Nanobody design against a Bacteroidota PepSY-like protein

The surface that the nanobody covers consists mostly of beta strands, with aromatic and aliphatic side chains exposed among charged and polar ones. It belongs to a beta-lactamase-inhibitor-like PepSY-like domain-containing protein from Bacteroidota, and the sequence used may be a single domain of it. All structures and binding outcomes here are predicted by computation, and none has been measured.

Target sequence: MFTLLSAAVFANSPSAVNEKVLKAFKETFTAAEQVKWNEGDNSYSVRFIQDDIRYIVYYDKDGVITSSMRFYEPAKLPMNILKAISQRYADKTAFGVTEITAGDEVAYFVRMQDAKYYYTIKFNAFAEGFRYEKLKKQQ

Starting nanobody (VHH, 115 residues): QVQLVESGGGLVQAGGSLRLSCAASGFTISILSMYWYRQAPGKEREWVAAIDGFDDSTEYADSVKGRFTISRDNAKNTVYLQMNSLKPEDTAVYYCYVEARGFYWGQGTQVTVSA

Here is the predicted structure of the unmutated complex.
Amino acid sequence: MFTLLSAAVFANSPSAVNEKVLKAFKETFTAAEQVKWNEGDNSYSVRFIQDDIRYIVYYDKDGVITSSMRFYEPAKLPMNILKAISQRYADKTAFGVTEITAGDEVAYFVRMQDAKYYYTIKFNAFAEGFRYEKLKKQQ
Amino acid sequence: QVQLVESGGGLVQAGGSLRLSCAASGFTISILSMYWYRQAPGKEREWVAAIDGFDDSTEYADSVKGRFTISRDNAKNTVYLQMNSLKPEDTAVYYCYVEARGFYWGQGTQVTVSA
């Protein structure tokens, strides 16, 4: 029988996290894998993978989600944003998404590229987008 | 208040070394991907190195691969860029960058490599 006592494992384990927060997490994210907790100033954060999406979720001490980040490929974007991309950015290739939710606000930061540049386009929930960043590719 | 502060830049002769630091405040870096970028005079900002928030794997631009090493110390909430075998082409302002609950850049630190 394998003994799983490691200081590194339990230093970032659920036992360092408030019971309310652990319960809220387990109830919401039932298939989470590769879970790692971190305790911050008056808050907790957790990163994990669920259904091929990489998550970072922030909790207050009472187990309420205060913000979250989701990292995924563009195919998982809401259909209205996918449509907006195909209509307004057809000359670019999307390759990554950072979705940030805080309070009642959500933003989708879509990473795109063409031959010369990397772009980040920020979309709101209504698929209204603007260029957030443009960086020249290195040869 | 989220803030990134770079330090450790300076003047160094070609072939020399510098270690840049990026101290984070207002958030904890331990589970976040962290990045270094640089901008040379008259050029656009370019990516240099990244350390992944999930498994700490590292990636580098081809121009610095084998010479630069990104690392972090979660206890100090700090990201580092060890720069070895410096070339005049490495002269730039170096910035750290994070995607946390927003997108944050540091103020930059100047690195100048003389021939």

Numbering runs sequentially along each chain, without an antibody scheme, and all edits are in the binder. At the start, CDR1 lies against target Lys36, Asn38, Ser45, Arg47 and Ile56, while CDR2 meets target Arg47, Phe48, Ile49 and Arg54. CDR3 spans a region that includes target Tyr58, Thr98, Ile100, Phe109 and Tyr132, and the framework reaches target Glu133, Leu135 and Gln138. Each candidate is built on the running best, initially this design, and compared with it.

1. Ser30Asn/Ile31Leu/Phe103Lys ranks lower than the starting design. In the original CDR1, Ser30 hydrogen bonds to target Asn38, and Ile31 rests against target Lys36, Ser45, Arg47 and Ile56. In CDR3, Phe103 covers target Ile100, Phe109 and Tyr132. A charged lysine may suit that nonpolar patch poorly, but the candidate cannot be placed reliably and the edits cannot be separated.

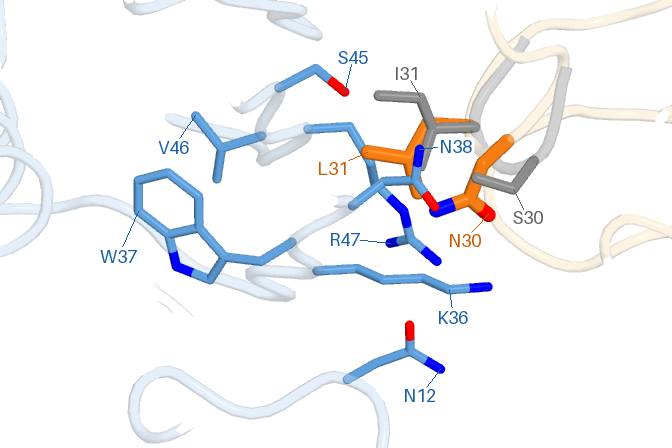
Ile31Leu and Ser30Asn are overlaid on the earlier pose near target Lys36, Asn38 and Arg47, with old side chains gray, new ones orange and target residues blue. These views use one predicted model apiece and draw its polar contacts as dashes; a bond that most other predictions lack is treated as absent in the text.

2. Ser30His/Ala100Val/Phe103Tyr is predicted to weaken binding. Histidine replaces the serine bonded to target Asn38, valine enlarges a CDR3 residue that only grazes target Met69 and Ile100, and tyrosine adds a hydroxyl to the ring beside target Phe109. The new arrangement is uncertain, so any of these could be responsible.

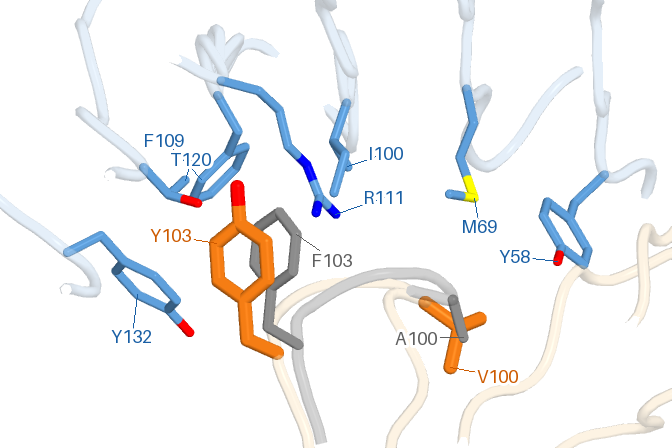
Phe103Tyr and Ala100Val are superimposed on the earlier pose beside target Met69, Ile100, Phe109 and Tyr132.

3. With Phe103Ser alone, computed binding goes down. Serine is small and polar, so it probably leaves target Ile100, Phe109 and Tyr132 without the nonpolar cover that phenylalanine supplies. This inference rests on the old contacts, as the model of the candidate is unreliable.

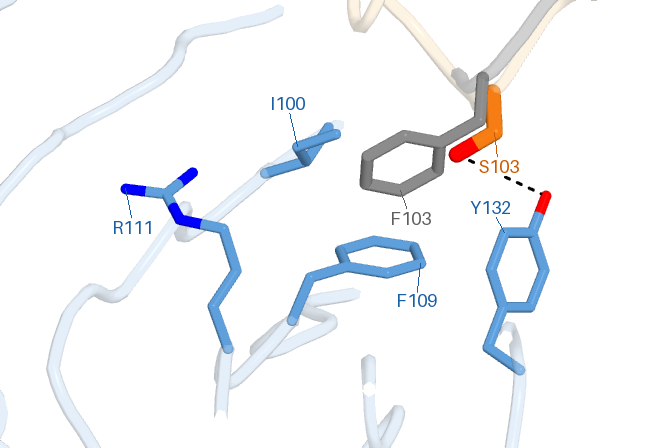
Phe103Ser is shown with target Ile100, Phe109, Arg111 and Tyr132.

4. Phe54Leu, in CDR2, is predicted to destabilize the complex. Phe54 lies against target Arg47, Phe48, Ile49 and Arg54 and has a backbone hydrogen bond with Arg47. Leucine stays hydrophobic but lacks the flat aromatic face that pairs well with arginine. That could explain the loss, although its placement is unresolved.

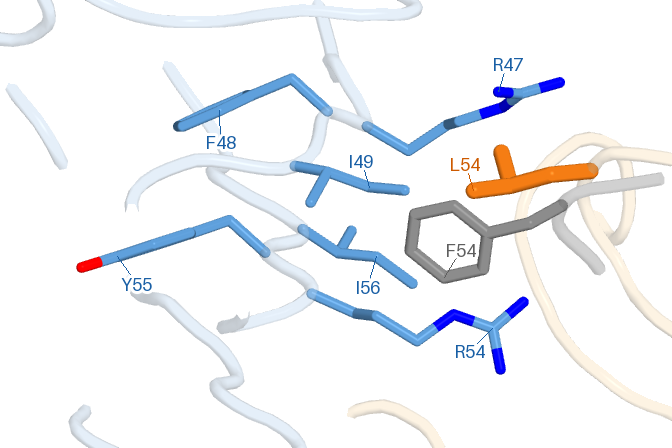
Phe54Leu is laid onto the earlier pose among target Arg47, Phe48, Ile49 and Arg54.

5. The CDR2 edit Asp52Glu ranks lower. Asp52 forms a salt bridge with target Arg54, and glutamate carries the same charge one methylene further out. The extra length may fit poorly here, but no dependable structure shows whether the bridge survives.

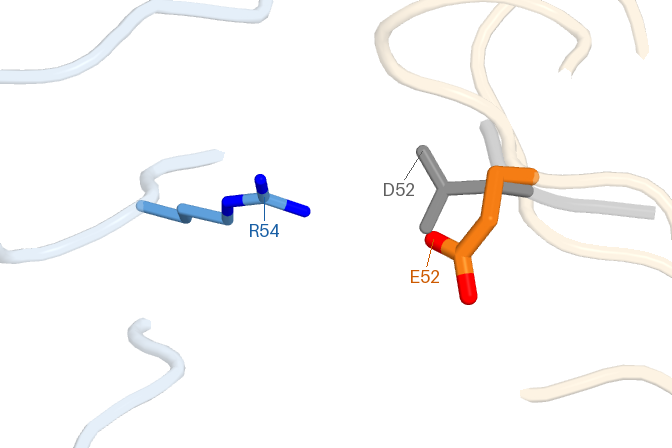
Asp52Glu appears beside target Arg54.

6. Computed binding falls with Arg101Ser/Gly102Met/Phe103Leu. This CDR3 rewrite removes the arginine lying against target Tyr58 and Ser67, adds bulk where glycine just brushes target Ile100, and replaces the ring at 103. Lost packing and reduced loop freedom are both plausible causes, and the uncertain model cannot distinguish them.

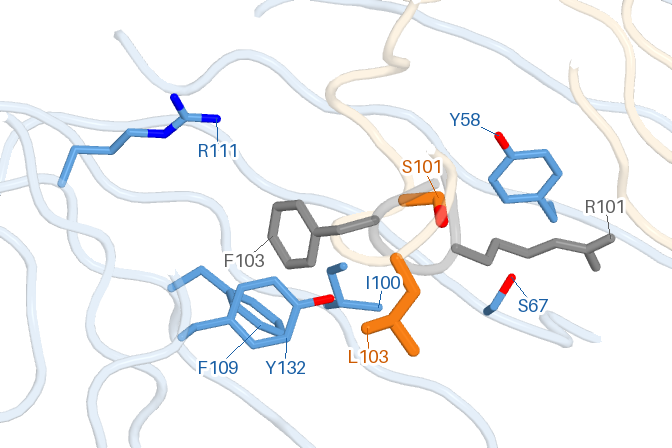
Phe103Leu and Arg101Ser are overlaid on the earlier pose with target Tyr58, Ser67, Phe109 and Tyr132.

7. Phe54Tyr ranks about level with the running best and is not kept. Its contacts cannot be assigned with confidence. Set beside the leucine result, it suggests that the site between target Arg47 and Arg54 favors an aromatic ring and gains little from a hydroxyl.

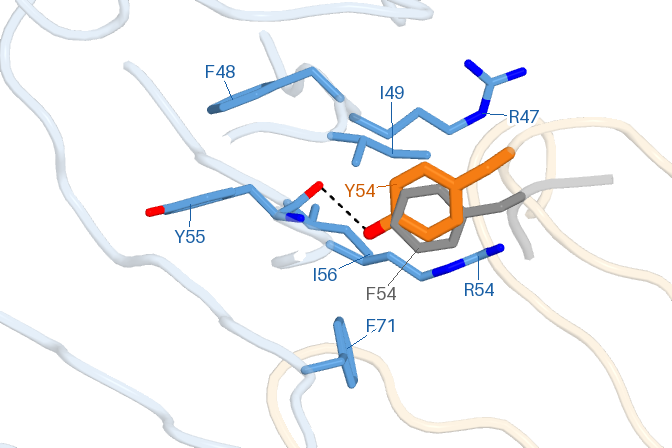
Phe54Tyr is drawn with target Arg47, Ile49, Arg54 and Phe71.

8. Phe54Asp is predicted to weaken binding. A carboxylate could in principle pair with target Arg47 or Arg54, but it offers little surface to target Phe48 and Ile49. No trustworthy pose emerges, and the likely reading is that opposite charge does not compensate for the missing ring.

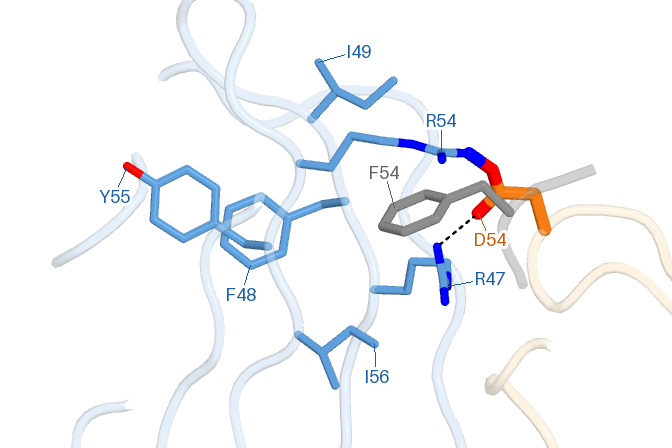
Phe54Asp is shown among target Arg47, Phe48, Ile49 and Arg54.

9. Arg101Phe, in CDR3, lowers computed binding. Arginine lies against target Tyr58 and Ser67, both of which carry hydroxyls. A rigid nonpolar ring may suit these neighbors less than a flexible polar chain does, though the new geometry is undetermined.

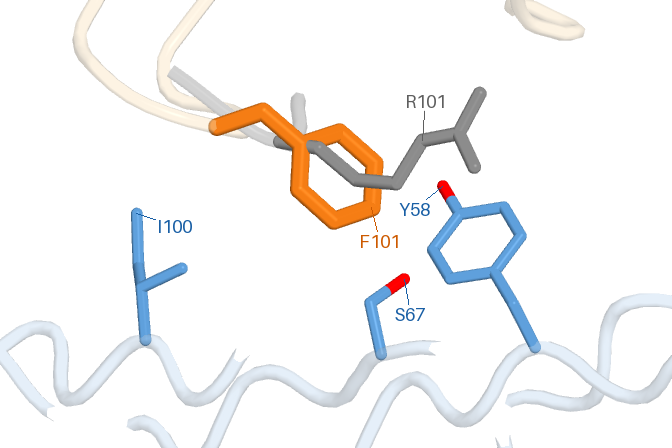
Arg101Phe appears with target Tyr58, Ser67 and Ile100.

10. Ser30Val leaves computed binding essentially unchanged and is not carried forward. The valine side chain cannot reproduce serine's hydrogen bond to target Asn38. Either that bond contributes little or nonpolar contact makes up for it, and the model is too uncertain to say which.

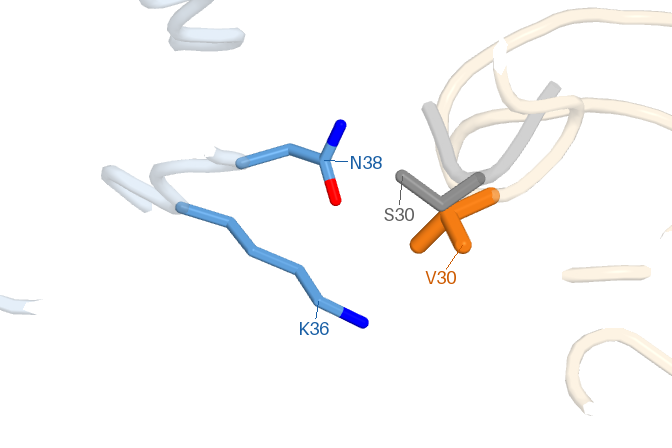
Ser30Val is drawn next to target Lys36 and Asn38.

11. Phe54Val ranks lower, leaving the starting design as the running best. Short, branched valine probably cannot span target Arg47, Phe48, Ile49 and Arg54 as the ring does. Its position is unclear, but the outcome agrees with those for leucine and aspartate.

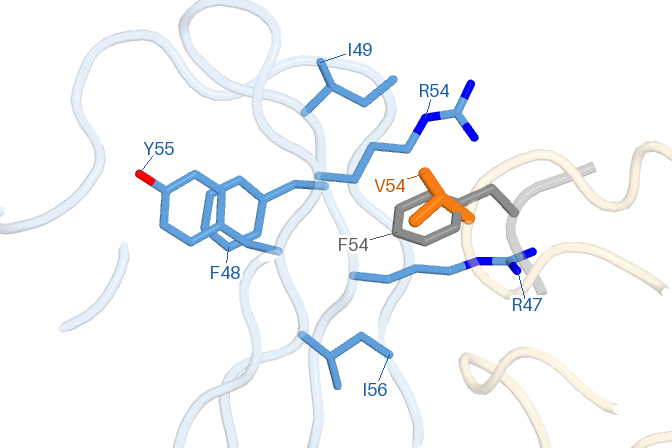
Phe54Val is shown near target Arg47, Ile49, Arg54 and Ile56.

12. Tyr97Arg, at the base of CDR3, ranks far higher and becomes the running best. Tyrosine makes only glancing contact with target Arg111 and Glu133, whereas arginine forms a salt bridge with Glu133. Giving that carboxylate a long, positively charged partner is the likely source of the gain. It comes even though binder Arg45 loses its packing with target Leu135, as does binder Phe103 with target Ile100.

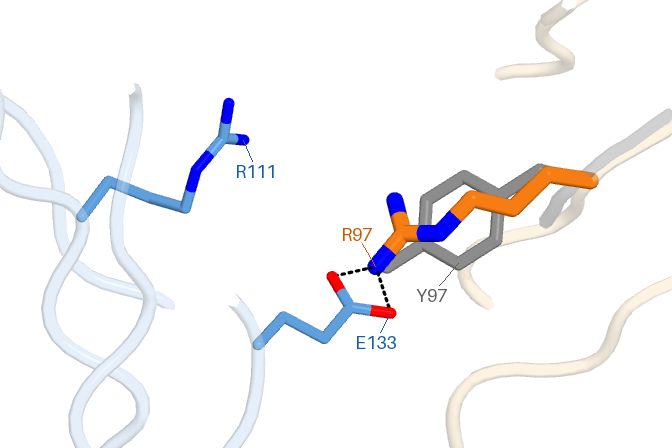
Tyr97Arg appears with target Arg111 and Glu133.

13. Glu99Gln, in CDR3, is predicted to destabilize the complex, so it is dropped. Glutamine retains the hydrogen bond to target Thr98 and adds packing there. Elsewhere, binder Ile31 trades target Lys36 for Ile56, and binder Arg101 loses target Tyr58. These contacts do not clearly explain the result. One possibility is that glutamine gives up a charge near target Arg111, a salt bridge partner in the starting design, and supplies too little in return.

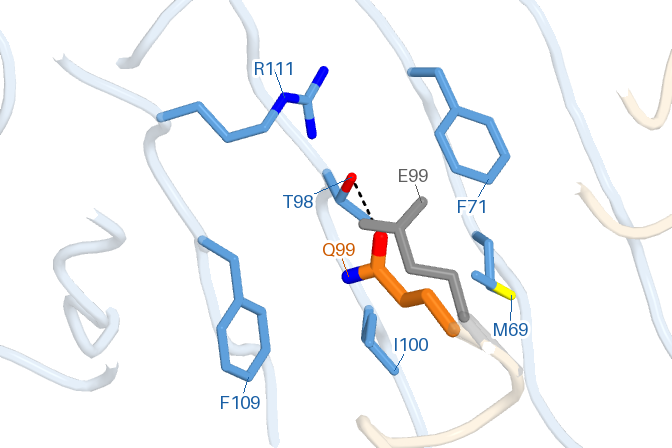
Glu99Gln is drawn with target Met69, Thr98, Phe109 and Arg111.

14. Phe103Tyr, now made alone, ranks lower than the running best. Both rings lie against target Phe109 and Tyr132, so the contacts leave the difference unexplained. The added hydroxyl gains no hydrogen bond and may be costly to accommodate in these nonpolar surroundings.

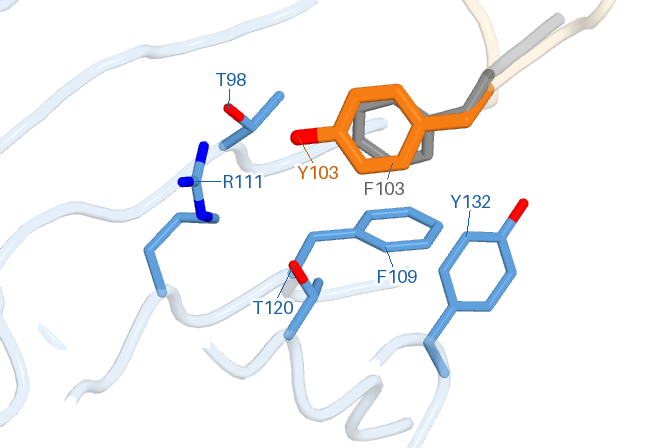
Phe103Tyr is shown beside target Phe109, Thr120 and Tyr132.

15. Ile31Phe, in CDR1, is predicted to strengthen binding and joins Arg97 in the running best. Isoleucine touches target Lys36, Ser45 and Arg47. Phenylalanine keeps these and extends to Trp37, Asn38, Val46 and Ile56, suggesting that a broad ring covers these strands more fully. Binder Ser30 now nestles against target Asn38, binder Leu32 meets target Met69, and framework Glu44 forms a salt bridge with target Lys136. In exchange, binder Thr28 loses its packing with target Asn38, and binder Arg101 leaves target Tyr58 and Ser67.

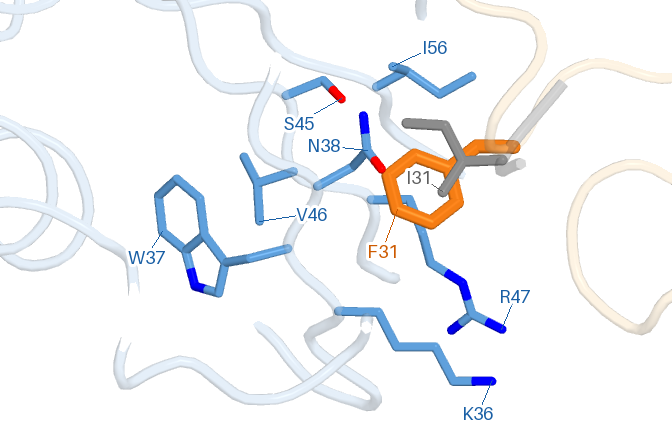
Ile31Phe appears among target Lys36, Trp37, Asn38, Ser45, Val46, Arg47 and Ile56.

16. With Phe54Trp/Glu99Phe/Ala100Trp, computed binding goes up, and all three edits are carried forward. Trp54 preserves the backbone hydrogen bond to target Arg47 and the packing with Arg47 and Arg54, while exchanging Ile56 and Phe71 for Phe48 and Ile49. Phe99 gives up glutamate's hydrogen bond to target Thr98 and salt bridge with Arg111, and instead lies across Met69, Thr98, Ile100 and Phe109. Binder Trp100 rests on target Tyr58 and Met69, where alanine hardly reaches the surface. Burying this largely nonpolar region plausibly outweighs the lost polar contacts, which include the bridge from binder Asp52 to target Arg54. No single edit can take the credit.

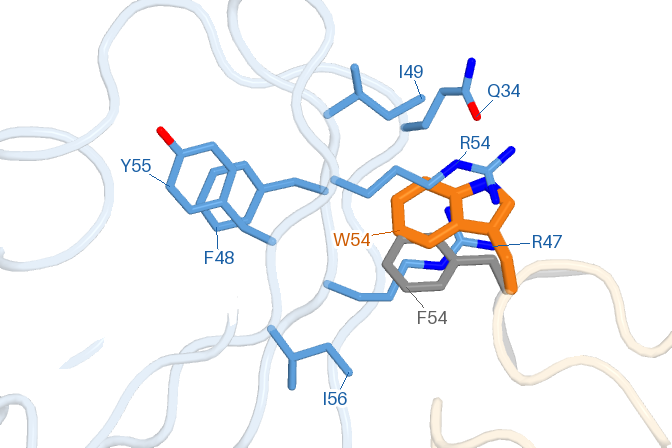
Phe54Trp is drawn with target Arg47, Phe48, Ile49 and Arg54.

17. Ser30Ala/Phe103Val is predicted to stabilize the complex and becomes the running best. Ala30 stays against target Asn38 without serine's hydrogen bond, and binder Thr28 now bonds to Asn38 instead. Val103 loses target Thr120 but retains the backbone hydrogen bond to Tyr132 and the packing with Tyr132 and Glu133. In the framework, Trp47 replaces Glu46 against target Gln138. Before this edit, target Phe109 is already covered by binder Phe99 rather than Phe103, which may explain why a smaller nonpolar residue is now acceptable. The separate effects of the two edits are unknown.

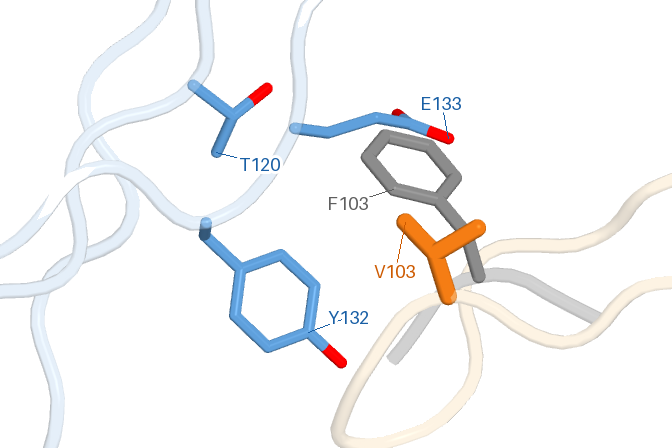
Phe103Val is shown with target Thr120, Tyr132 and Glu133.

Candidate 17 is the best design overall. It carries Ser30Ala/Ile31Phe/Phe54Trp/Tyr97Arg/Glu99Phe/Ala100Trp/Phe103Val, ranks far higher than the start, and has a confidently predicted interface.

Final sequence: QVQLVESGGGLVQAGGSLRLSCAASGFTIAFLSMYWYRQAPGKEREWVAAIDGWDDSTEYADSVKGRFTISRDNAKNTVYLQMNSLKPEDTAVYYCRVFWRGVYWGQGTQVTVSA

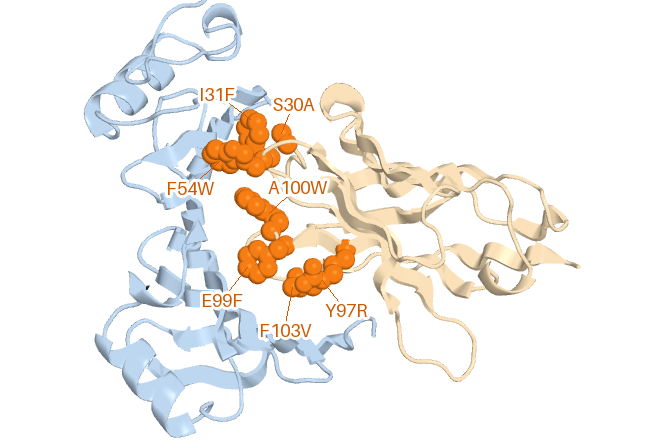
The whole final complex is shown with the target pale blue, the binder pale orange and the side chains that differ from the start as orange spheres.

Against this target, the predictions favor broad aromatic coverage of the strands together with a well-placed positive charge. The clearest evidence, from single edits, supports arginine at binder position 97 to pair with target Glu133, and phenylalanine at 31 to cover target Lys36 to Asn38 and Ser45 to Arg47. They also favor an aromatic residue at 54, against target Arg47 and Arg54. Binder Phe99 and Trp100 appear to suit the patch around target Tyr58, Met69, Ile100 and Phe109, though their support comes jointly with Trp54.

With that patch covered, nonpolar valine serves at binder position 103, keeping a backbone hydrogen bond to target Tyr132. Position 30 tolerates small nonpolar residues without a side-chain hydrogen bond. The framework completes the modelled interface, with Tyr37 and Trp105 on target Leu135, Glu44 paired with target Lys136, and Trp47 against target Gln138.

In the backgrounds tried, the predictions disfavor leucine, valine or aspartate at binder position 54, serine or tyrosine at 103, glutamate at 52, glutamine at 99 and phenylalanine at 101. Several of these are conservative substitutions, so chemical resemblance to the original residue is a poor guide by itself on this surface.